Engineer: A tyrosine on one of the target's helices sits among the residues this nanobody is modelled to contact. The target is a DUF4911 domain-containing protein from Sporomusaceae.

Its sequence is: MSRRYKGTSRFANTARKYEQDSNDIDIKLKACDINLFIRLLEGYENIVMIIPLEPKEGLVKLRPSPDTGDDVREILKTLPIEFEILG

The starting nanobody is: QVQLVESGGGLVQPGGSLRLSCAASGSTSGINLMGWYRQAPGEQRESVASMNRDGDTAYADSVKGRFTISRDNAKNTVALQMNSLKPEDTAVYYCHALALERNRPYHYWGQGTQVTVSS

Structure prediction before any mutation:
């Protein structure tokens, strides 16, 4: 069964409850790419927190600092990994 | 300031190989991610391959198994070995470096080198 993750509470059972931040960037990608995606972004952990929501489904939340949202979005454009920004 | 200089483009027949090189100069200490983009006529620019200082590599699905990125951190050079080239690989290829300085990212781009795959 396939369900989209879009803030409905019935599919948040395995996700930790996190306060939604207006700068958050929700990411969907292939599960097999999630570890590489995280490793490539770890060089920029000063400006973004990486929160795996449901790794087996390829769901990751990126939480920039208050002033770094645009910077993080520009970094994402540099990666050759296919991903979808949800929302 | 970082300057990137690419070389190695050209005309090649399908199935052929080319090696692109890029040298970074200037204030390079903050560079972590380096990579290659390409832009075909009438298309959006796309990321092709990336490599961080630790040697982690990522490739676009369309080039995986055919292209290999390599990097010499001491010389601040990155290279792209392109094998089994196809007409759809025809594009201007750009070197890219992403530097983090005082917690701010700076994107640097080369001038581009043309790769043409045609019989």
């Amino acid at each position: 069964m396939s369900r989209r993750y879009k803030g409905t509470s019935r599919f948040a059972n395995t996700a930790r409850k996190y306060e939604q931040d207006s700068n958050d960037i929700d990411i969907k990608l292939k599960a097999c790419d999630i570890n590489l995606f995280i490793r490539l972004l770890e060089g920029y952990e000063n400006i973004v927190m990486i929160i795996p929501l449901e790794p087996k489904e390829g769901l990751v939340k990126l939480r920039p600092s208050p002033d770094t949202g645009d910077d993080v979005r520009e970094i994402l454009k540099t990666l050759p990994i296919e991903f979808e920004i949800l929302g | 300031q970082v300057q990137l200089v690419e070389s190695g483009g050209g005309l090649v027949q399908p199935g052929g190989s080319l090696r692109l090189s890029c040298a970074a100069s200037g204030s390079t200490s903050g560079i972590n991610l380096m990579g290659w983009y390409r832009q075909a006529p009438g298309e959006q620019r796309e990321s092709v391959a990336s490599m961080n200082r630790d040697g982690d590599t990522a490739y676009a699905d369309s080039v995986k198994g055919r292209f290999t990125i390599s990097r010499d951190n001491a010389k601040n050079t990155v290279a792209l070995q392109m094998n089994s080239l196809k007409p759809e690989d025809t594009a201007v290829y750009y070197c890219h470096a992403l530097a983090l300085e005082r917690n701010r990212p700076y994107h640097y781009w080369g001038q581009g080198t043309q790769v043409t795959v045609s019989s």

How do the two meet?

Analyst: Nothing here is measured: all structures and effects on binding are a model's predictions. Numbering runs sequentially along each chain, without an antibody scheme. That tyrosine is target Tyr44. Binder Leu98 and Leu100 in CDR3 rest against it, and Leu33 in CDR1 makes a backbone hydrogen bond to it. The framework and CDR2 cover target Leu40, Thr78 and Pro80, while binder Asp56 and Asp61 form salt bridges with target Arg39 and Lys30, respectively.

Engineer: What does Asn103Leu in CDR3 do?

Analyst: It ranks far worse than the start. Binder Asn103 lies against target Asn46 and hydrogen-bonds to it, whereas the leucine variant has no reliable docking. Leucine is similar in size but lacks the amide, so losing that polar pairing may be the cause.

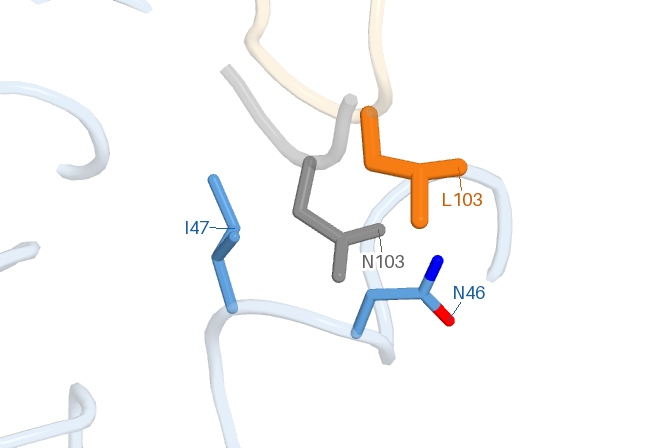
Asn103Leu overlaid on the earlier pose near target Asn46 and Ile47, with the old side chain gray, the new one orange and target residues blue. Only one of the repeated predictions is pictured each time, with dashes for its possible hydrogen bonds; the text follows the consensus of the predictions, so the two can differ.

Engineer: And Tyr59Ala, in CDR2?

Analyst: That is a large predicted loss. Binder Tyr59 only grazes target Pro80, yet with alanine the model cannot place the nanobody confidently. So faint a contact doesn't explain this; perhaps the ring supports the nanobody's own structure.

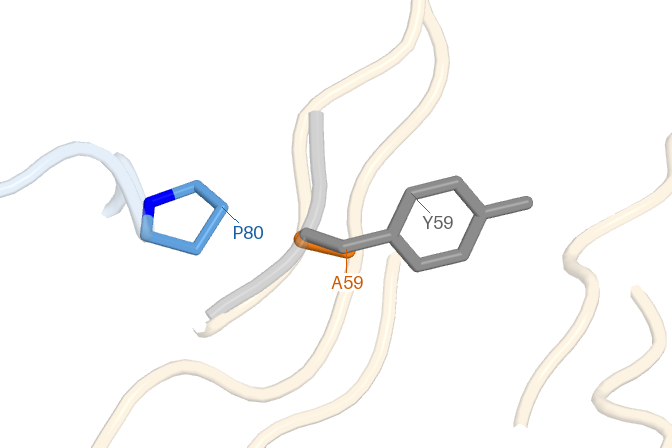
Tyr59Ala overlaid on the earlier pose, with target Pro80.

Engineer: How does Asn52Asp fare in the same loop?

Analyst: Computed binding goes down sharply. Binder Asn52 sits against target Leu40, and no dependable complex emerges with aspartate. The shape hardly changes, which suggests that a charge is costly beside this hydrophobic residue.

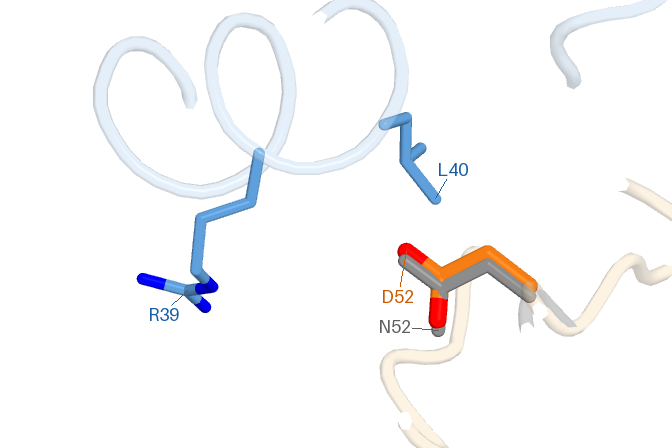
Asn52Asp superimposed on the earlier pose, beside target Arg39 and Leu40.

Engineer: What about Leu33Phe in CDR1 together with Asn103Asp in CDR3?

Analyst: The pair is predicted to be strongly deleterious. The original residues hydrogen-bond to target Tyr44 and Asn46, respectively, while the variant's placement is uncertain. The bulkier ring or the new charge could be responsible, and this variant cannot separate them.

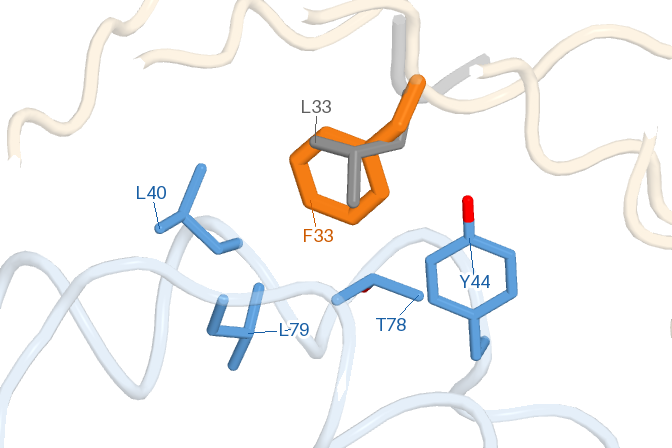
Leu33Phe overlaid on the earlier pose, among target Leu40, Tyr44, Thr78 and Leu79.

Engineer: What happens with Asp56Glu in CDR2?

Analyst: It is far less likely to bind, by the model. Binder Asp56 lies along target Arg39 in a salt bridge; glutamate keeps the charge but yields no trustworthy arrangement. Its extra methylene may put the carboxylate somewhere unsuitable, near target Leu36 and Leu40.

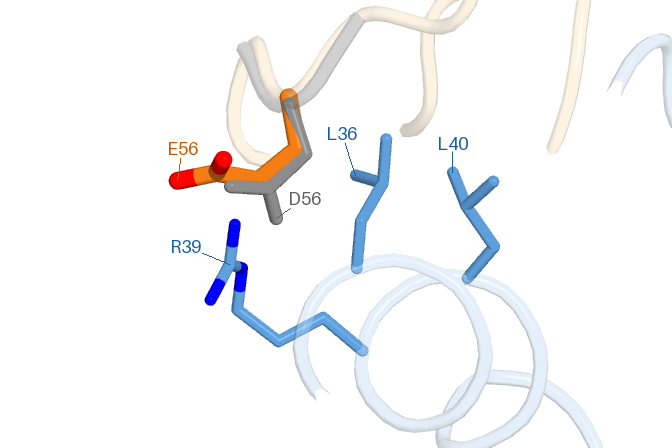
Asp56Glu set on the earlier pose, with target Leu36, Arg39 and Leu40.

Engineer: And Asn52Tyr in that loop?

Analyst: This ranks far worse, so the start remains the running best. The asparagine's contact with target Leu40 gives way to an uncertain docking. A large ring may not fit, and with the aspartate result this suggests the position prefers something small and uncharged.

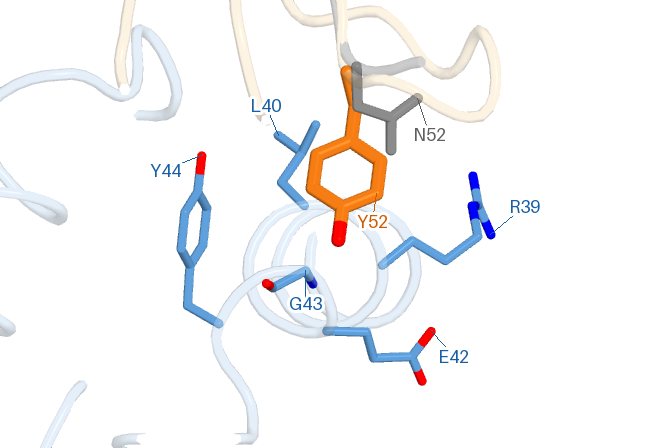
Asn52Tyr overlaid on the earlier pose, near target Arg39, Leu40, Glu42, Gly43 and Tyr44.

Engineer: How about Asp56Leu in CDR2 with Glu101Arg in CDR3?

Analyst: Together they give a large predicted gain, and both carry forward in the new running best. Binder Leu56 gives up the salt bridge but nestles against target Leu36, Arg39 and Leu40. Two leucines and an arginine's aliphatic stem plausibly suit a hydrophobic partner better than either acid. Position 101 has no steady target contact before or after, but its charge reversal could still matter, so neither replacement gets sole credit. Elsewhere, binder Asn103 gains contact with target Ile47, while binder Tyr37 and Ala58 lose target Thr78 and Ile81, respectively.

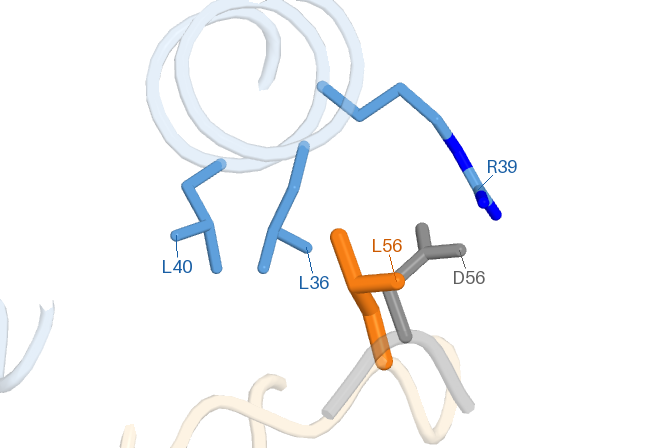
Asp56Leu with target Leu36, Arg39 and Leu40.

Engineer: On that background, what does Asn32His in CDR1 do?

Analyst: It is predicted to be beneficial and joins the running best. Binder Asn32 only brushes target Gly43 and Tyr44, whereas histidine settles against both. Glycine's lack of a side chain may leave room for a flat ring. Binder Asp61 also comes near the like-charged target Asp33.

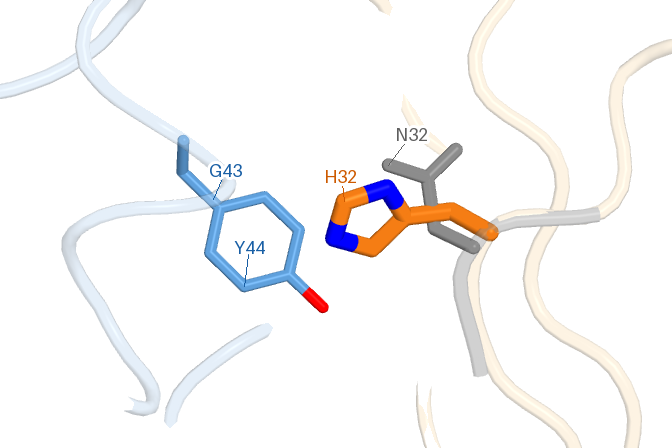
Asn32His beside target Gly43 and Tyr44.

Engineer: And Leu33Gln, next door?

Analyst: Computed binding goes up, making this the running best. Binder Leu33 by now rests on target Thr78; glutamine instead hydrogen-bonds to both Tyr44 and Thr78. An amide seems well suited to the space between two hydroxyl-bearing residues. Binder His32 also gains a hydrogen bond to the target Gly43 backbone, and binder Leu98 gains packing against target Tyr44 and Ile75. Binder Tyr37 loses its bond to the target Lys77 backbone, and the close approach of the two aspartates disappears.

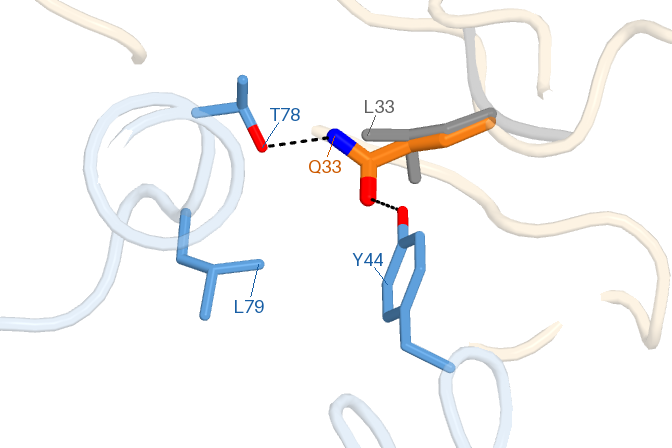
Leu33Gln with target Tyr44, Thr78 and Leu79.

Engineer: What comes of Arg104Met with Pro105Asn in CDR3?

Analyst: A large predicted loss. In the running best, binder Arg104 forms a salt bridge with target Asp71, and Pro105 leans on the same residue. The variant has no convincing bound position. Losing either the charge or proline's restraint on the loop could account for that.

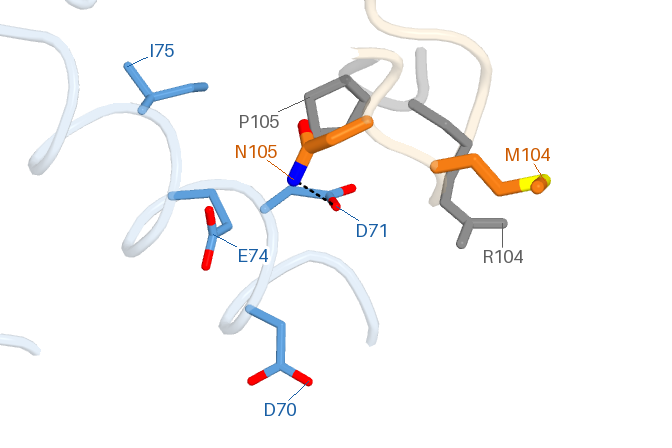
Arg104Met and Pro105Asn near target Asp70, Asp71, Glu74 and Ile75.

Engineer: How do Ala58Leu in CDR2 and Leu98Val in CDR3 fare together?

Analyst: They rank worse and are dropped. Binder Leu58 keeps alanine's contacts with target Leu40 and Pro80 and adds Ile81, while the shorter Val98 keeps target Tyr44 but loses Ile75. Binder Pro105 picks up target Ile47 and Ile75, Asn103 leaves target Ile47, and Tyr37 regains its bond to target Lys77. Crowding at 58 or poorer filling at 98 is possible, but the contacts don't settle it.

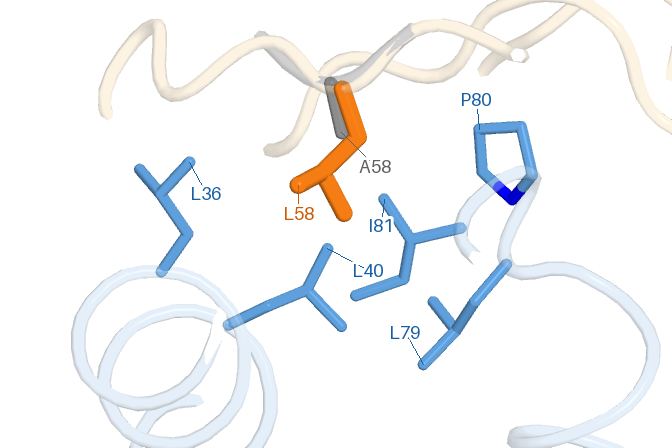
Ala58Leu among target Leu36, Leu40, Leu79, Pro80 and Ile81.

Engineer: What about Leu98Tyr alone?

Analyst: By the model, it is much less likely to bind. Binder Leu98 fits against target Tyr44 and Ile75, and tyrosine leaves the docking unresolved. The space may be sized for leucine, which would also be consistent with the valine-containing variant.

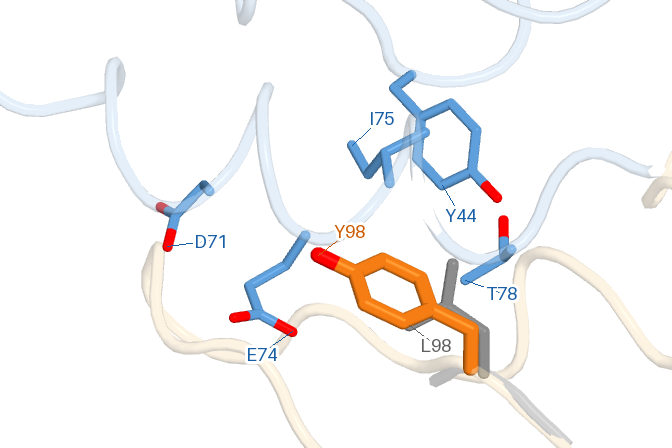
Leu98Tyr with target Tyr44, Asp71, Glu74, Ile75 and Thr78.

Engineer: And Tyr59Phe in CDR2?

Analyst: It is predicted to be neutral, so tyrosine stays. Either ring just skims target Pro80 and Ile81, although binder Leu98 loses contact with target Ile75 in the variant. Set beside the earlier alanine result, this suggests the ring matters more than its hydroxyl.

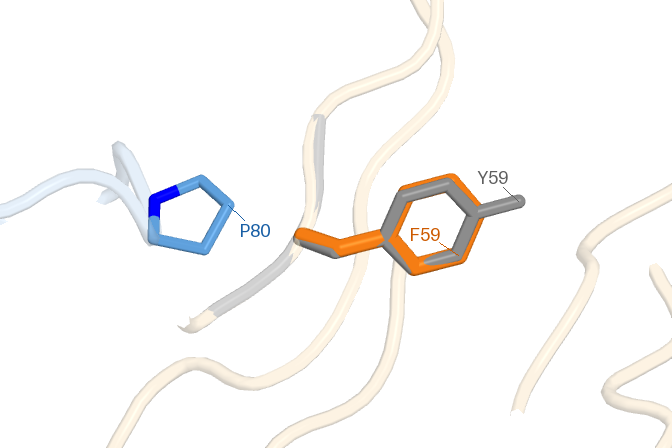
Tyr59Phe beside target Pro80.

Engineer: What does the reversal His32Asn do in CDR1?

Analyst: It ranks about the same, and the running best keeps histidine. Asparagine gives up the contacts with target Gly43 but still touches Tyr44 and now hydrogen-bonds to it. That may compensate, so histidine's earlier advantage seems to depend on context, with binder Gln33 now alongside.

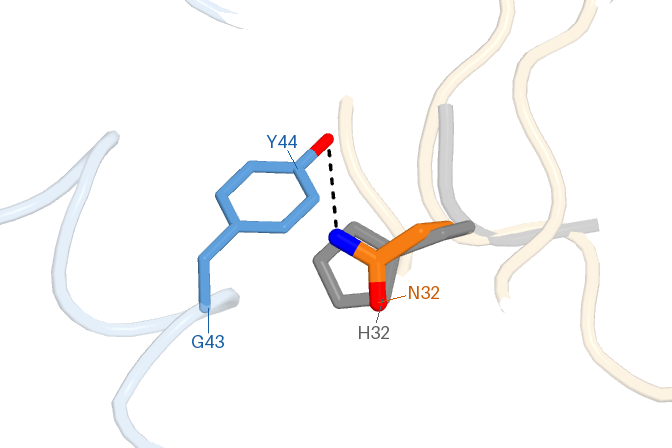
His32Asn with target Gly43 and Tyr44.

Engineer: How about Ser50Ile in CDR2 with Leu100Val in CDR3?

Analyst: Computed binding is essentially unchanged, and neither is kept. Binder Ser50 scarcely reaches target Pro80, whereas isoleucine meets Leu40, Leu79 and Pro80. Valine at 100 retains leucine's contact with target Tyr44. Binder Pro105 gains target Ile75, and binder Asn103 loses target Ile47. The replacements may each be neutral, or they may cancel.

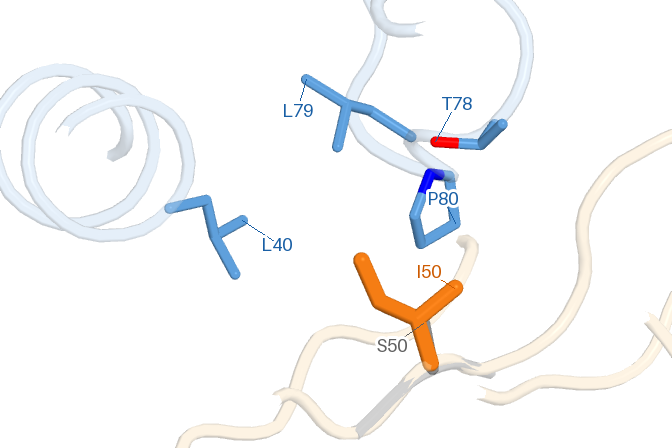
Ser50Ile among target Leu40, Thr78, Leu79 and Pro80.

Engineer: And Thr57Asp in CDR2?

Analyst: There is no clear predicted gain or loss, so threonine stays. Both residues make only glancing contact with target Leu36, probably leaving the new charge exposed to water.

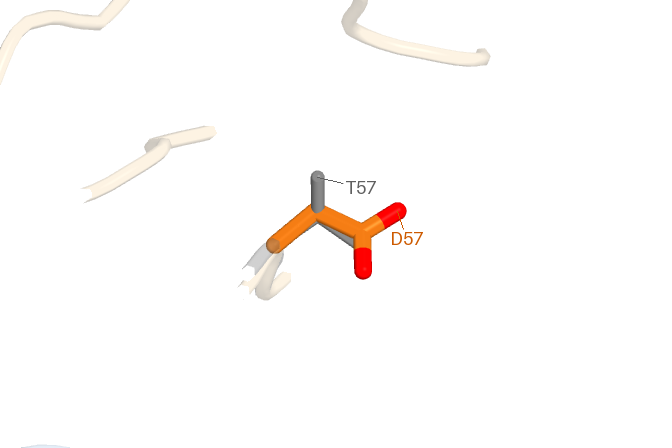
Thr57Asp, with no target residue near enough to be drawn.

Engineer: Which design is best overall?

Analyst: The one carrying Asn32His, Leu33Gln, Asp56Leu and Glu101Arg. It ranks far better than the start, and its predicted interface is confident.

Its sequence is: QVQLVESGGGLVQPGGSLRLSCAASGSTSGIHQMGWYRQAPGEQRESVASMNRDGLTAYADSVKGRFTISRDNAKNTVALQMNSLKPEDTAVYYCHALALRRNRPYHYWGQGTQVTVSS

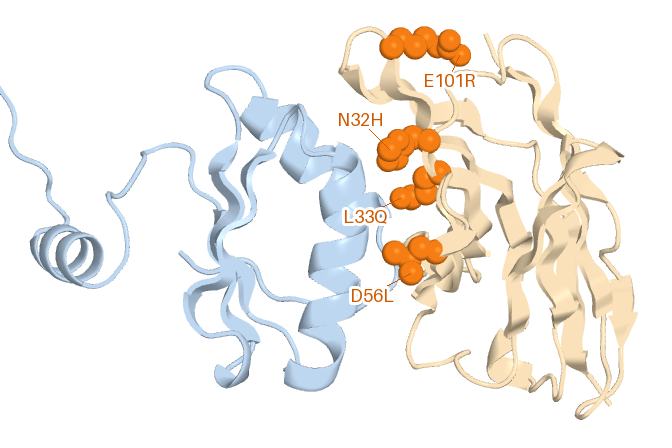
The whole final complex, with the target pale blue, the binder pale orange and side chains that differ from the start as orange spheres.

Engineer: What does this target want from a binder?

Analyst: The predictions favor surrounding target Tyr44 with both polar and aliphatic partners. On the binder, that means glutamine at 33 bridging to target Thr78, histidine or asparagine at 32, leucine at 98 reaching target Ile75, and leucine or perhaps valine at 100. They also favor leucine at 56 against target Leu36, Arg39 and Leu40, though its gain appears only together with binder Arg101.

Around these, the favored binder keeps a small neutral Asn52, an aromatic ring at 59, Asn103, and the Arg104 and Pro105 pair facing target Asp71. Binder Ser47, Asp61, His96 and His107 also make contacts, but no variant probes them. The predictions argue against an acid or a large ring at 52, glutamate at 56, alanine at 59, tyrosine at 98 and leucine at 103. Extra hydrophobic contact near target Pro80 brings no predicted gain in the combinations tried.